The surface our binder covers is a helical face of a DUF3802 domain-containing protein from Gammaproteobacteria. It offers a cluster of acidic side chains, a stretch of aromatic and aliphatic ones, and a polar edge with asparagine and lysine. The binder is a nanobody of 124 residues, numbered sequentially along the chain. Every structure and binding effect here is a model's prediction, and none comes from an experiment.

The target sequence, possibly one domain of the full protein, is: MRQTSVADTLREYLSLLELLDDAYWESGTMEHKDMLYDILSILNQEVAEINKLKRDDHHYPYEVMTEGMRRIVPRLERLDEQREAVILRTQTLTDFRDIVSSVMAILEAQLNP

The starting nanobody is: QVKLEESGGGSVQTGGSLRLTCAASGRNVSRFDMGWFRQAPGKEREFVSGISGRDGSTGYADSVKGRFTISRDNAKNTVDLQMNSLKPEDTAIYYCAARYPFGLATDEDDYHYWGQGTQVTVSS

Predicted complex (target, then binder):
Amino acid sequence: MRQTSVADTLREYLSLLELLDDAYWESGTMEHKDMLYDILSILNQEVAEINKLKRDDHHYPYEVMTEGMRRIVPRLERLDEQREAVILRTQTLTDFRDIVSSVMAILEAQLNP
Amino acid sequence: QVKLEESGGGSVQTGGSLRLTCAASGRNVSRFDMGWFRQAPGKEREFVSGISGRDGSTGYADSVKGRFTISRDNAKNTVDLQMNSLKPEDTAIYYCAARYPFGLATDEDDYHYWGQGTQVTVSS
Repeated sequence: MRQTSVADTLREYLSLLELLDDAYWESGTMEHKDMLYDILSILNQEVAEINKLKRDDHHYPYEVMTEGMRRIVPRLERLDEQREAVILRTQTLTDFRDIVSSVMAILEAQLNP
Repeated sequence: QVKLEESGGGSVQTGGSLRLTCAASGRNVSRFDMGWFRQAPGKEREFVSGISGRDGSTGYADSVKGRFTISRDNAKNTVDLQMNSLKPEDTAIYYCAARYPFGLATDEDDYHYWGQGTQVTVSS
């Protein structure tokens, strides 16, 4: 299959980070904050690995780099199931489904070729 | 997303002072861990100072402790680096950087957003 470029993947991961950061600071319970923080931590580590690549190499196909990211799908699925309880602002919730779908598509190409 | 723009660079003599400003747009600086990095000619980019988004705590590279002070102004949406007692070794391009807050980081690879840089030149 076609793989998303490093550059396009980074854009999607930064969008998800931004959305989850909003959800984290808006969240009213420690349980929801812990769920979001776990996902945020995993994404941050993957982005840090992407940042080690040379800027000129960002047009190449993306490959997952961290063990956390290889295991993130169940966490994203659980968050998606609970999204209306966890994500309080309507704009954040509206954007969430599209961004998570894009990230899941990137991950499916990597994990289930 | 956040855009970062540095200003305040220039030329100064040894012992002088400069104040750099990082202006953010798109999101509040308080939502990020903010850092200043610098890159001297022929050297790798290095951490200079940072301020935590969560609790406002600050950190400094050993080479600048006691001379540089980082501060945040939420109303102006800026982070400043006051640089005193400047030395020729401080000559570099200074970059502002931001990351989603997990605590201050000194590794440039942990930072998500970067400014274009501003030149600081310290002459003898």

In the starting model, the binder's CDR1 faces the target's acids, with Arg27 pairing with Glu18 and Asp22, and Arg31 with Asp21 and Asp22. Arg54 in CDR2 hydrogen-bonds to the target's Tyr24, and CDR3 lies across the helices from Leu14 to Lys52. Each variant is built on the best design so far, which I call the template. Replacements are always in the nanobody.

We begin in CDR1 with Arg31→Lys, and predicted affinity decreases sharply. Arginine forms salt bridges with the target's Asp21 and Asp22 while resting against Trp25. With lysine, the model finds no reliable way to place the binder. The charge is the same, so the likely difference is arginine's flat guanidinium group, which can span two carboxylates and lie against an aromatic ring.

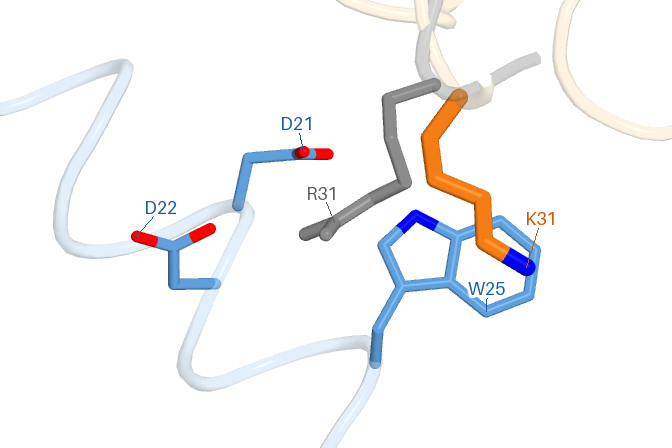
Arg31→Lys beside the target's Asp21, Asp22 and Trp25, with the old side chain in gray, the new one in orange and target residues in blue. Only one of the repeated predictions is pictured each time, with dashes for its possible hydrogen bonds; the description keeps to bonds found in a majority of the models.

Asp109→Asn, in CDR3, is predicted to be beneficial. Both residues hydrogen-bond through the backbone to the target's Asn51 and lean on Lys52, and asparagine also packs against Asn51. The aspartate forms no salt bridge with that lysine, so a neutral amide may simply be easier to shield from water. Asn109 enters the template.

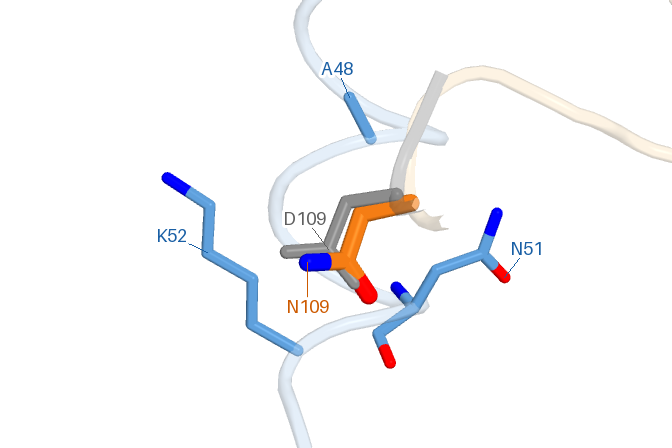
Asp109→Asn near the target's Ala48, Asn51 and Lys52.

With Phe102→Pro, further back along CDR3, computed binding goes down steeply. The phenyl ring sits among the target's Tyr37, Leu40, Ser41 and Asn44, whereas the proline variant has no convincing bound arrangement. Proline offers far less nonpolar surface and constrains the backbone, and either could matter. We keep Phe102.

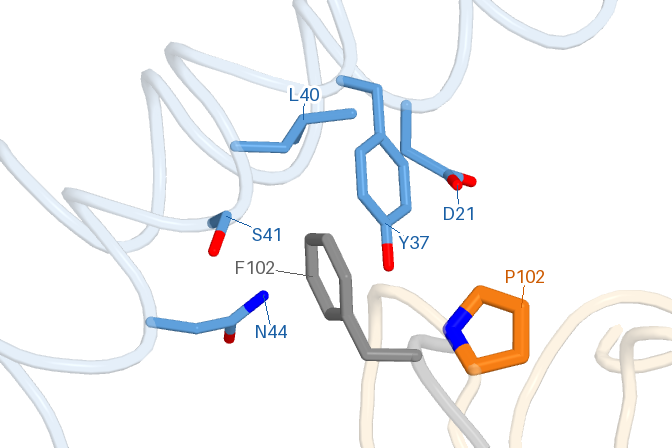
Phe102→Pro, with the variant overlaid on the earlier design's pose, beside the target's Asp21, Tyr37, Leu40, Ser41 and Asn44.

Next door, Pro101→Met is expected to enhance affinity. Proline only grazes the target's Asp21 and Trp25, while methionine extends to Tyr24 and Tyr37. A long, flexible, sulfur-containing side chain suits aromatic neighbors, and it probably fills space that proline leaves open. Met101 is carried forward.

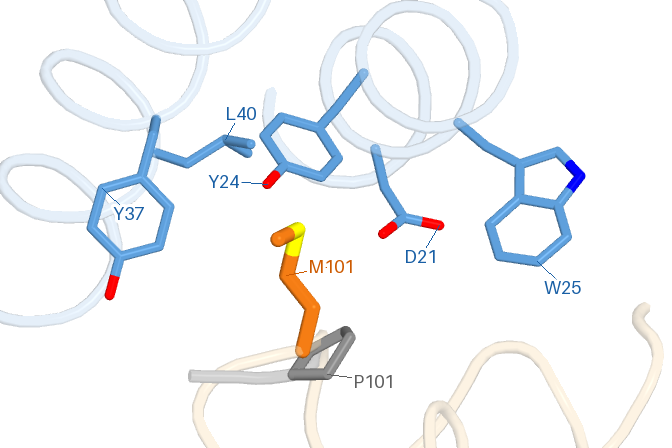
Pro101→Met among the target's Asp21, Tyr24, Trp25, Tyr37 and Leu40.

Tyr111→Arg, also in CDR3, is predicted to be strongly deleterious. This tyrosine hydrogen-bonds to the target's Asn51 through its backbone, something arginine could in principle do too, yet the variant cannot be placed with confidence. The contacts leave this unexplained. Perhaps the ring supports the loop's own shape, and it stays in the template.

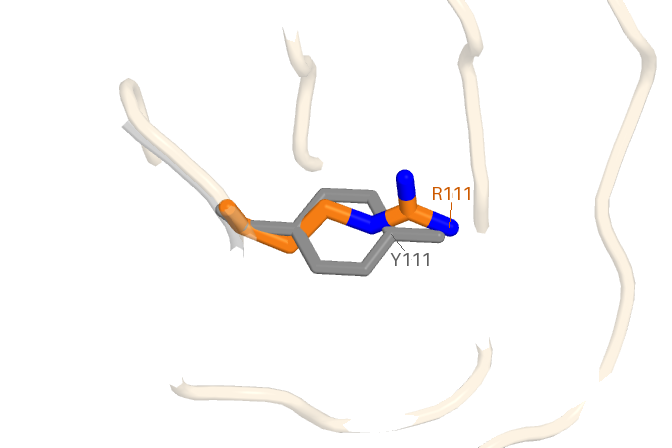
Tyr111→Arg, with no target residue close enough to be drawn.

Back in CDR1, Val29→Thr is inferior by the score. Neither residue makes lasting contact with the target, so the interface offers no direct explanation. Trading a methyl group for a hydroxyl might disturb packing within the loop. The template is unchanged.

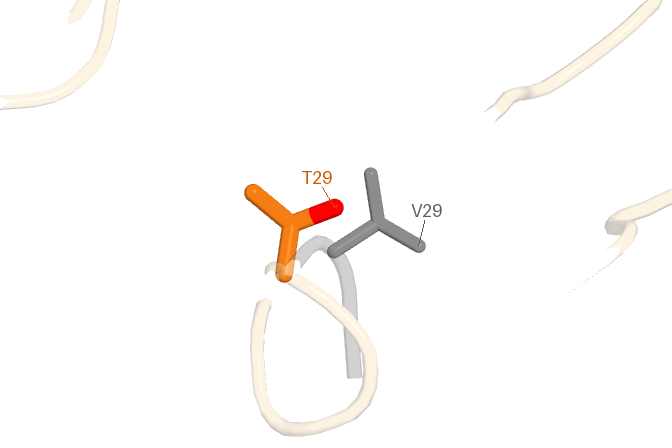
Val29→Thr, with no target residue near enough to appear.

Now we combine Val29→Thr, Asn109→Val and His112→Tyr, and predicted affinity increases. Thr29 still sits away from the target, and Val109 keeps the contacts that asparagine made with Asn51 and Lys52. Tyr112 preserves histidine's packing on the target's Leu14 and Leu17 and its hydrogen bond to Asn44, and also reaches Val47. Elsewhere, the binder's Tyr100 gains a hydrogen bond to the backbone of Glu18, while its Gln1 loses a backbone hydrogen bond to that residue.

A larger ring on a nonpolar patch is an attractive explanation, but this variant cannot assign credit. All three replacements join the template, including the threonine that was unfavorable alone.

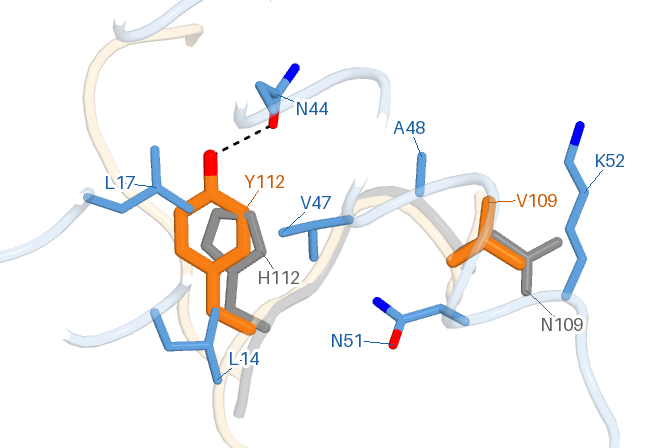
His112→Tyr and Asn109→Val against the target's Leu14, Leu17, Asn44, Val47, Ala48, Asn51 and Lys52.

On this updated template, Phe102→Pro is expected to reduce affinity greatly. This time there is a complex to inspect, and proline touches only the target's Tyr37, giving up Leu40, Ser41 and Asn44. The binder's Met101 also leaves Trp25, which it contacts in the current template, and Tyr100 loses its bond to the Glu18 backbone. The disturbance appears to spread along the loop, and Phe102 remains.

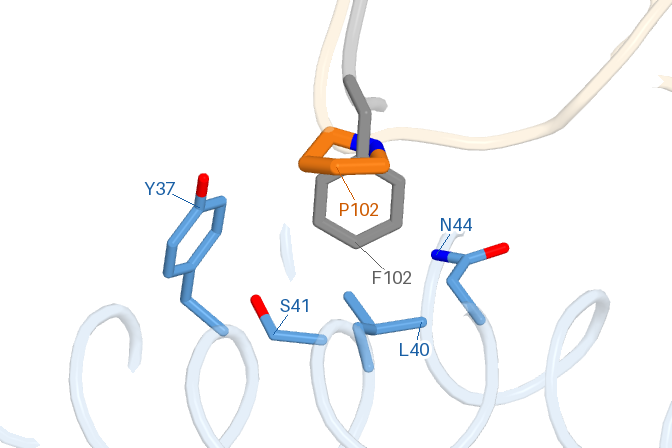
Phe102→Pro facing the target's Tyr37, Leu40, Ser41 and Asn44.

At the end of CDR3, Tyr113→Met makes computed binding go down by a wide margin. Tyrosine merely brushes the target's Leu14 and Glu18, and methionine makes no persistent contact. The bond from the binder's Tyr100 to Glu18 disappears too. So light a contact hardly accounts for so large an effect, which suggests that the ring helps position the loop. We retain the tyrosine.

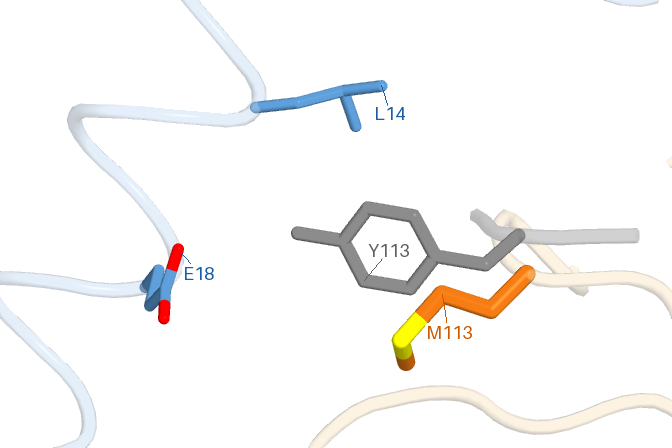
Tyr113→Met near the target's Leu14 and Glu18.

Phe102→Met is far inferior to the template by the score. Methionine touches the same target residues as phenylalanine, namely Tyr37, Leu40, Ser41 and Asn44, but the neighboring Met101 loses its packing on Trp25 and Leu40. Reaching the same partners is apparently not enough. Taken with the proline variants, this suggests that a broad, rigid ring both fills the site and steadies its neighbor.

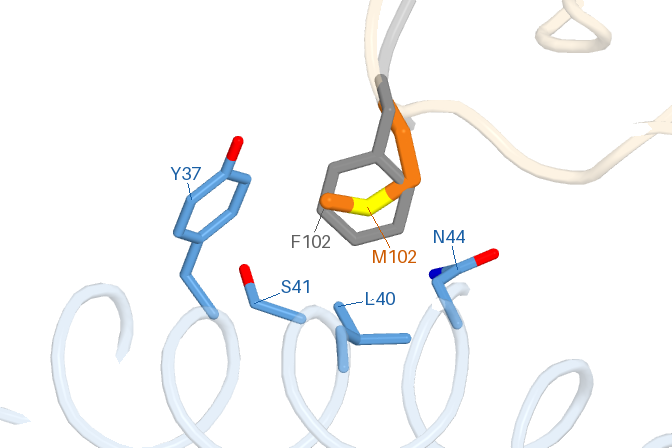
Phe102→Met beside the target's Tyr37, Leu40, Ser41 and Asn44.

When Asn28→Arg in CDR1 is combined with Phe102→Pro and Tyr113→Met, predicted affinity decreases. Position 28 has no stable target contact before or after, and Met113 has none either. Pro102 packs against the target's Tyr37 and Asn44 and makes a backbone hydrogen bond to Tyr37.

The wider interface shifts as well. The binder's Arg54 gains packing and a hydrogen bond with Tyr37, and its Tyr100 gains a backbone bond to Asn44. In exchange, Arg27 no longer packs on Glu18, and the bonds from Tyr100 to Glu18 and from Tyr111 to Asn51 are lost. The decline is milder than with either CDR3 replacement alone, possibly because of this rearrangement, but we cannot credit Arg28 specifically. None of the three is kept.

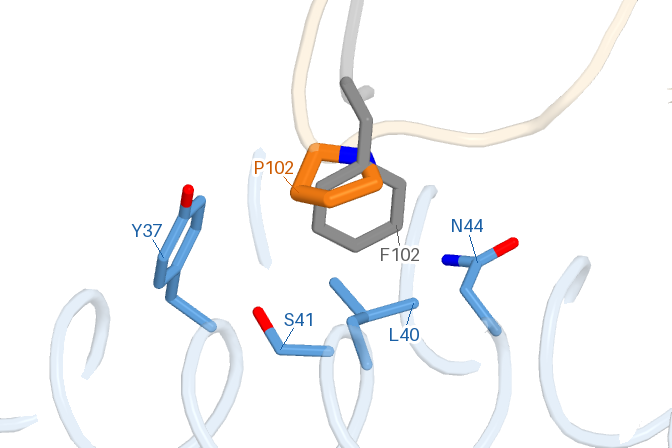
Phe102→Pro within the combined variant, with the target's Tyr37, Leu40, Ser41 and Asn44.

Val109→Asp restores the starting residue and is predicted to be deleterious. The backbone bond to the target's Asn51 and the packing on Asn51 and Lys52 all persist. Farther away, the binder's Asn28 gains a hydrogen bond to Asp21, and Tyr100 loses its bond to Glu18. The local contacts do not explain the result, but aspartate has now trailed both asparagine and valine, so an uncharged residue seems preferable here. Val109 stays.

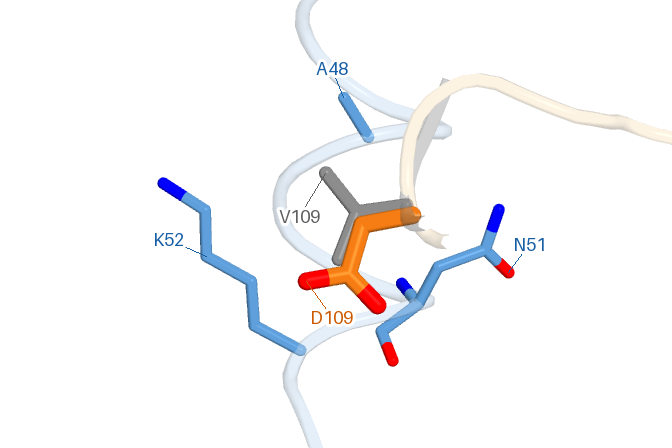
Val109→Asp near the target's Ala48, Asn51 and Lys52.

For Tyr113→Ser, computed binding goes down sharply. Where tyrosine lightly touches the target's Leu14 and Glu18, the serine variant yields no dependable complex. Serine keeps a hydroxyl but has neither the ring nor its reach, so a hydroxyl alone appears insufficient.

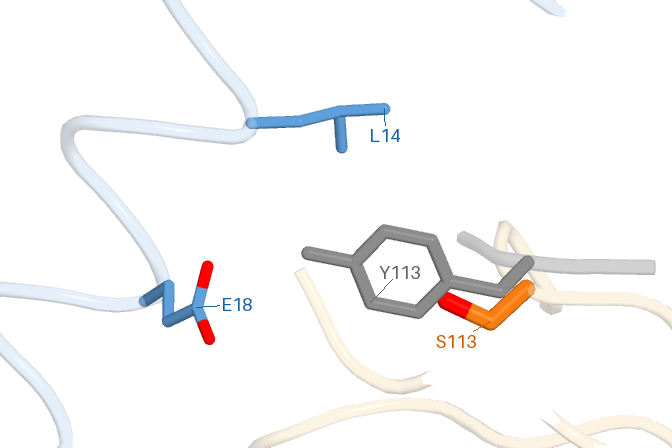
Tyr113→Ser alongside the target's Leu14 and Glu18.

Tyr113→Gly is expected to reduce affinity severely. The side chain beside the target's Leu14 and Glu18 is gone, the backbone is freer, and the binder's placement is again uncertain. Methionine, serine and glycine all fit the idea that this aromatic ring supports the base of CDR3, although that remains an inference. Tyr113 is retained.

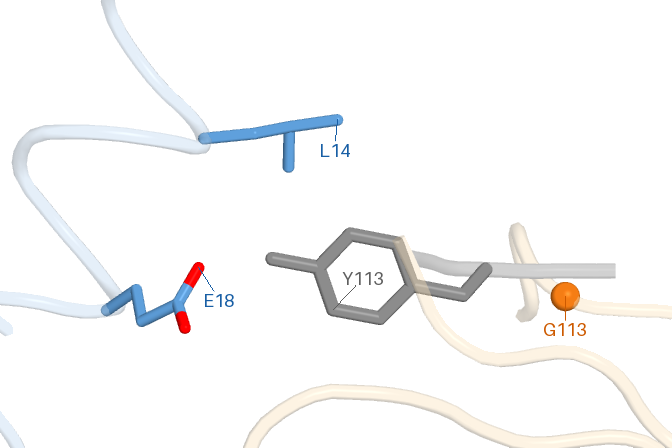
Tyr113→Gly next to the target's Leu14 and Glu18.

Together, Arg27→Ser, Arg99→Gly and Tyr100→Trp are predicted to be highly deleterious. In the template, Arg27 forms salt bridges with the target's Glu18, Asp21 and Asp22, and Arg99 in CDR3 hydrogen-bonds to Asn44. Tyr100 lies against Leu17, Glu18 and Asp21 and bonds to the Glu18 backbone. The variant has no trustworthy pose. It removes two positive charges from a binder facing an acidic surface and enlarges an interface ring, but we cannot separate those effects. The template stands.

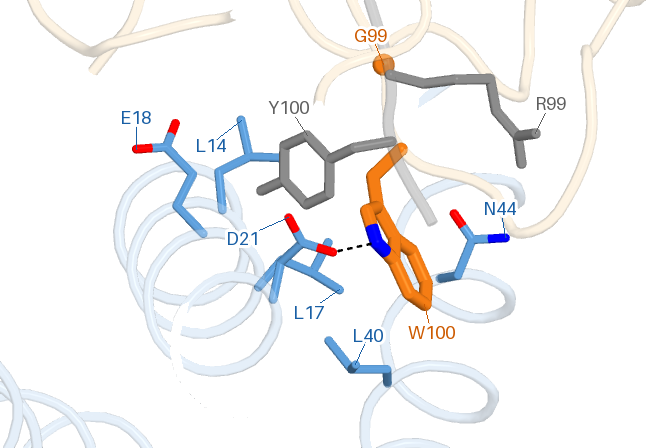
Tyr100→Trp and Arg99→Gly near the target's Leu14, Leu17, Glu18, Asp21, Leu40 and Asn44.

With Arg99→Ser alone, predicted affinity decreases steeply. Arginine reaches the target's Asn44, while the serine variant cannot be positioned reliably. Serine can form hydrogen bonds but is probably too short for this one, and the lost charge or support for the loop may also count. Since changing this position is enough for a large decline, the preceding variant tells us little about Ser27 or Trp100 individually.

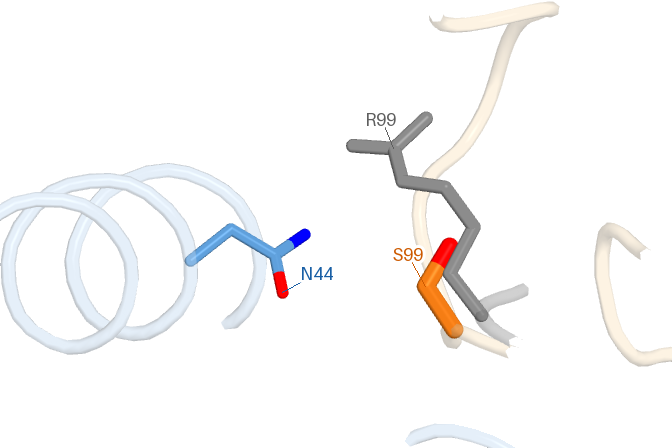
Arg99→Ser opposite the target's Asn44.

The best design overall is therefore the template carrying Val29→Thr, Pro101→Met, Asp109→Val and His112→Tyr. It is far superior to the starting nanobody by the score, although its predicted interface is only moderately confident.

Its sequence is: QVKLEESGGGSVQTGGSLRLTCAASGRNTSRFDMGWFRQAPGKEREFVSGISGRDGSTGYADSVKGRFTISRDNAKNTVDLQMNSLKPEDTAIYYCAARYMFGLATDEVDYYYWGQGTQVTVSS

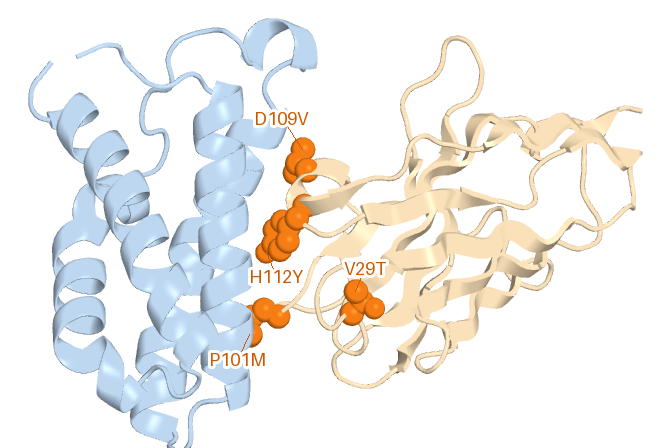
The whole final complex, with the target in pale blue, the binder in pale orange and side chains that differ from the start as orange spheres.

So what does this target want from a binder? At its acidic cluster of Glu18, Asp21 and Asp22, the predictions favor arginine, clearly at binder position 31 and plausibly at 27, which was never changed alone. Across its nonpolar middle, they favor a long, flexible methionine at 101, reaching Tyr24, Trp25, Tyr37 and Leu40, beside a rigid phenylalanine at 102. Around the target's Asn44, they favor Arg99 as a long hydrogen-bonding partner. Tyr100 and Tyr112 cover the patch around Leu17 in the best model, though neither was tested in isolation. Near Asn51 and Lys52, the preference is for an uncharged residue at 109, with backbone bonds to Asn51 from 109 and 111.

The predictions argue against lysine at 31, small residues at 99, proline or methionine at 102, and aspartate at 109. They also favor keeping the tyrosines at 111 and 113, whose side chains scarcely meet the target but may hold CDR3 in the shape that fits it.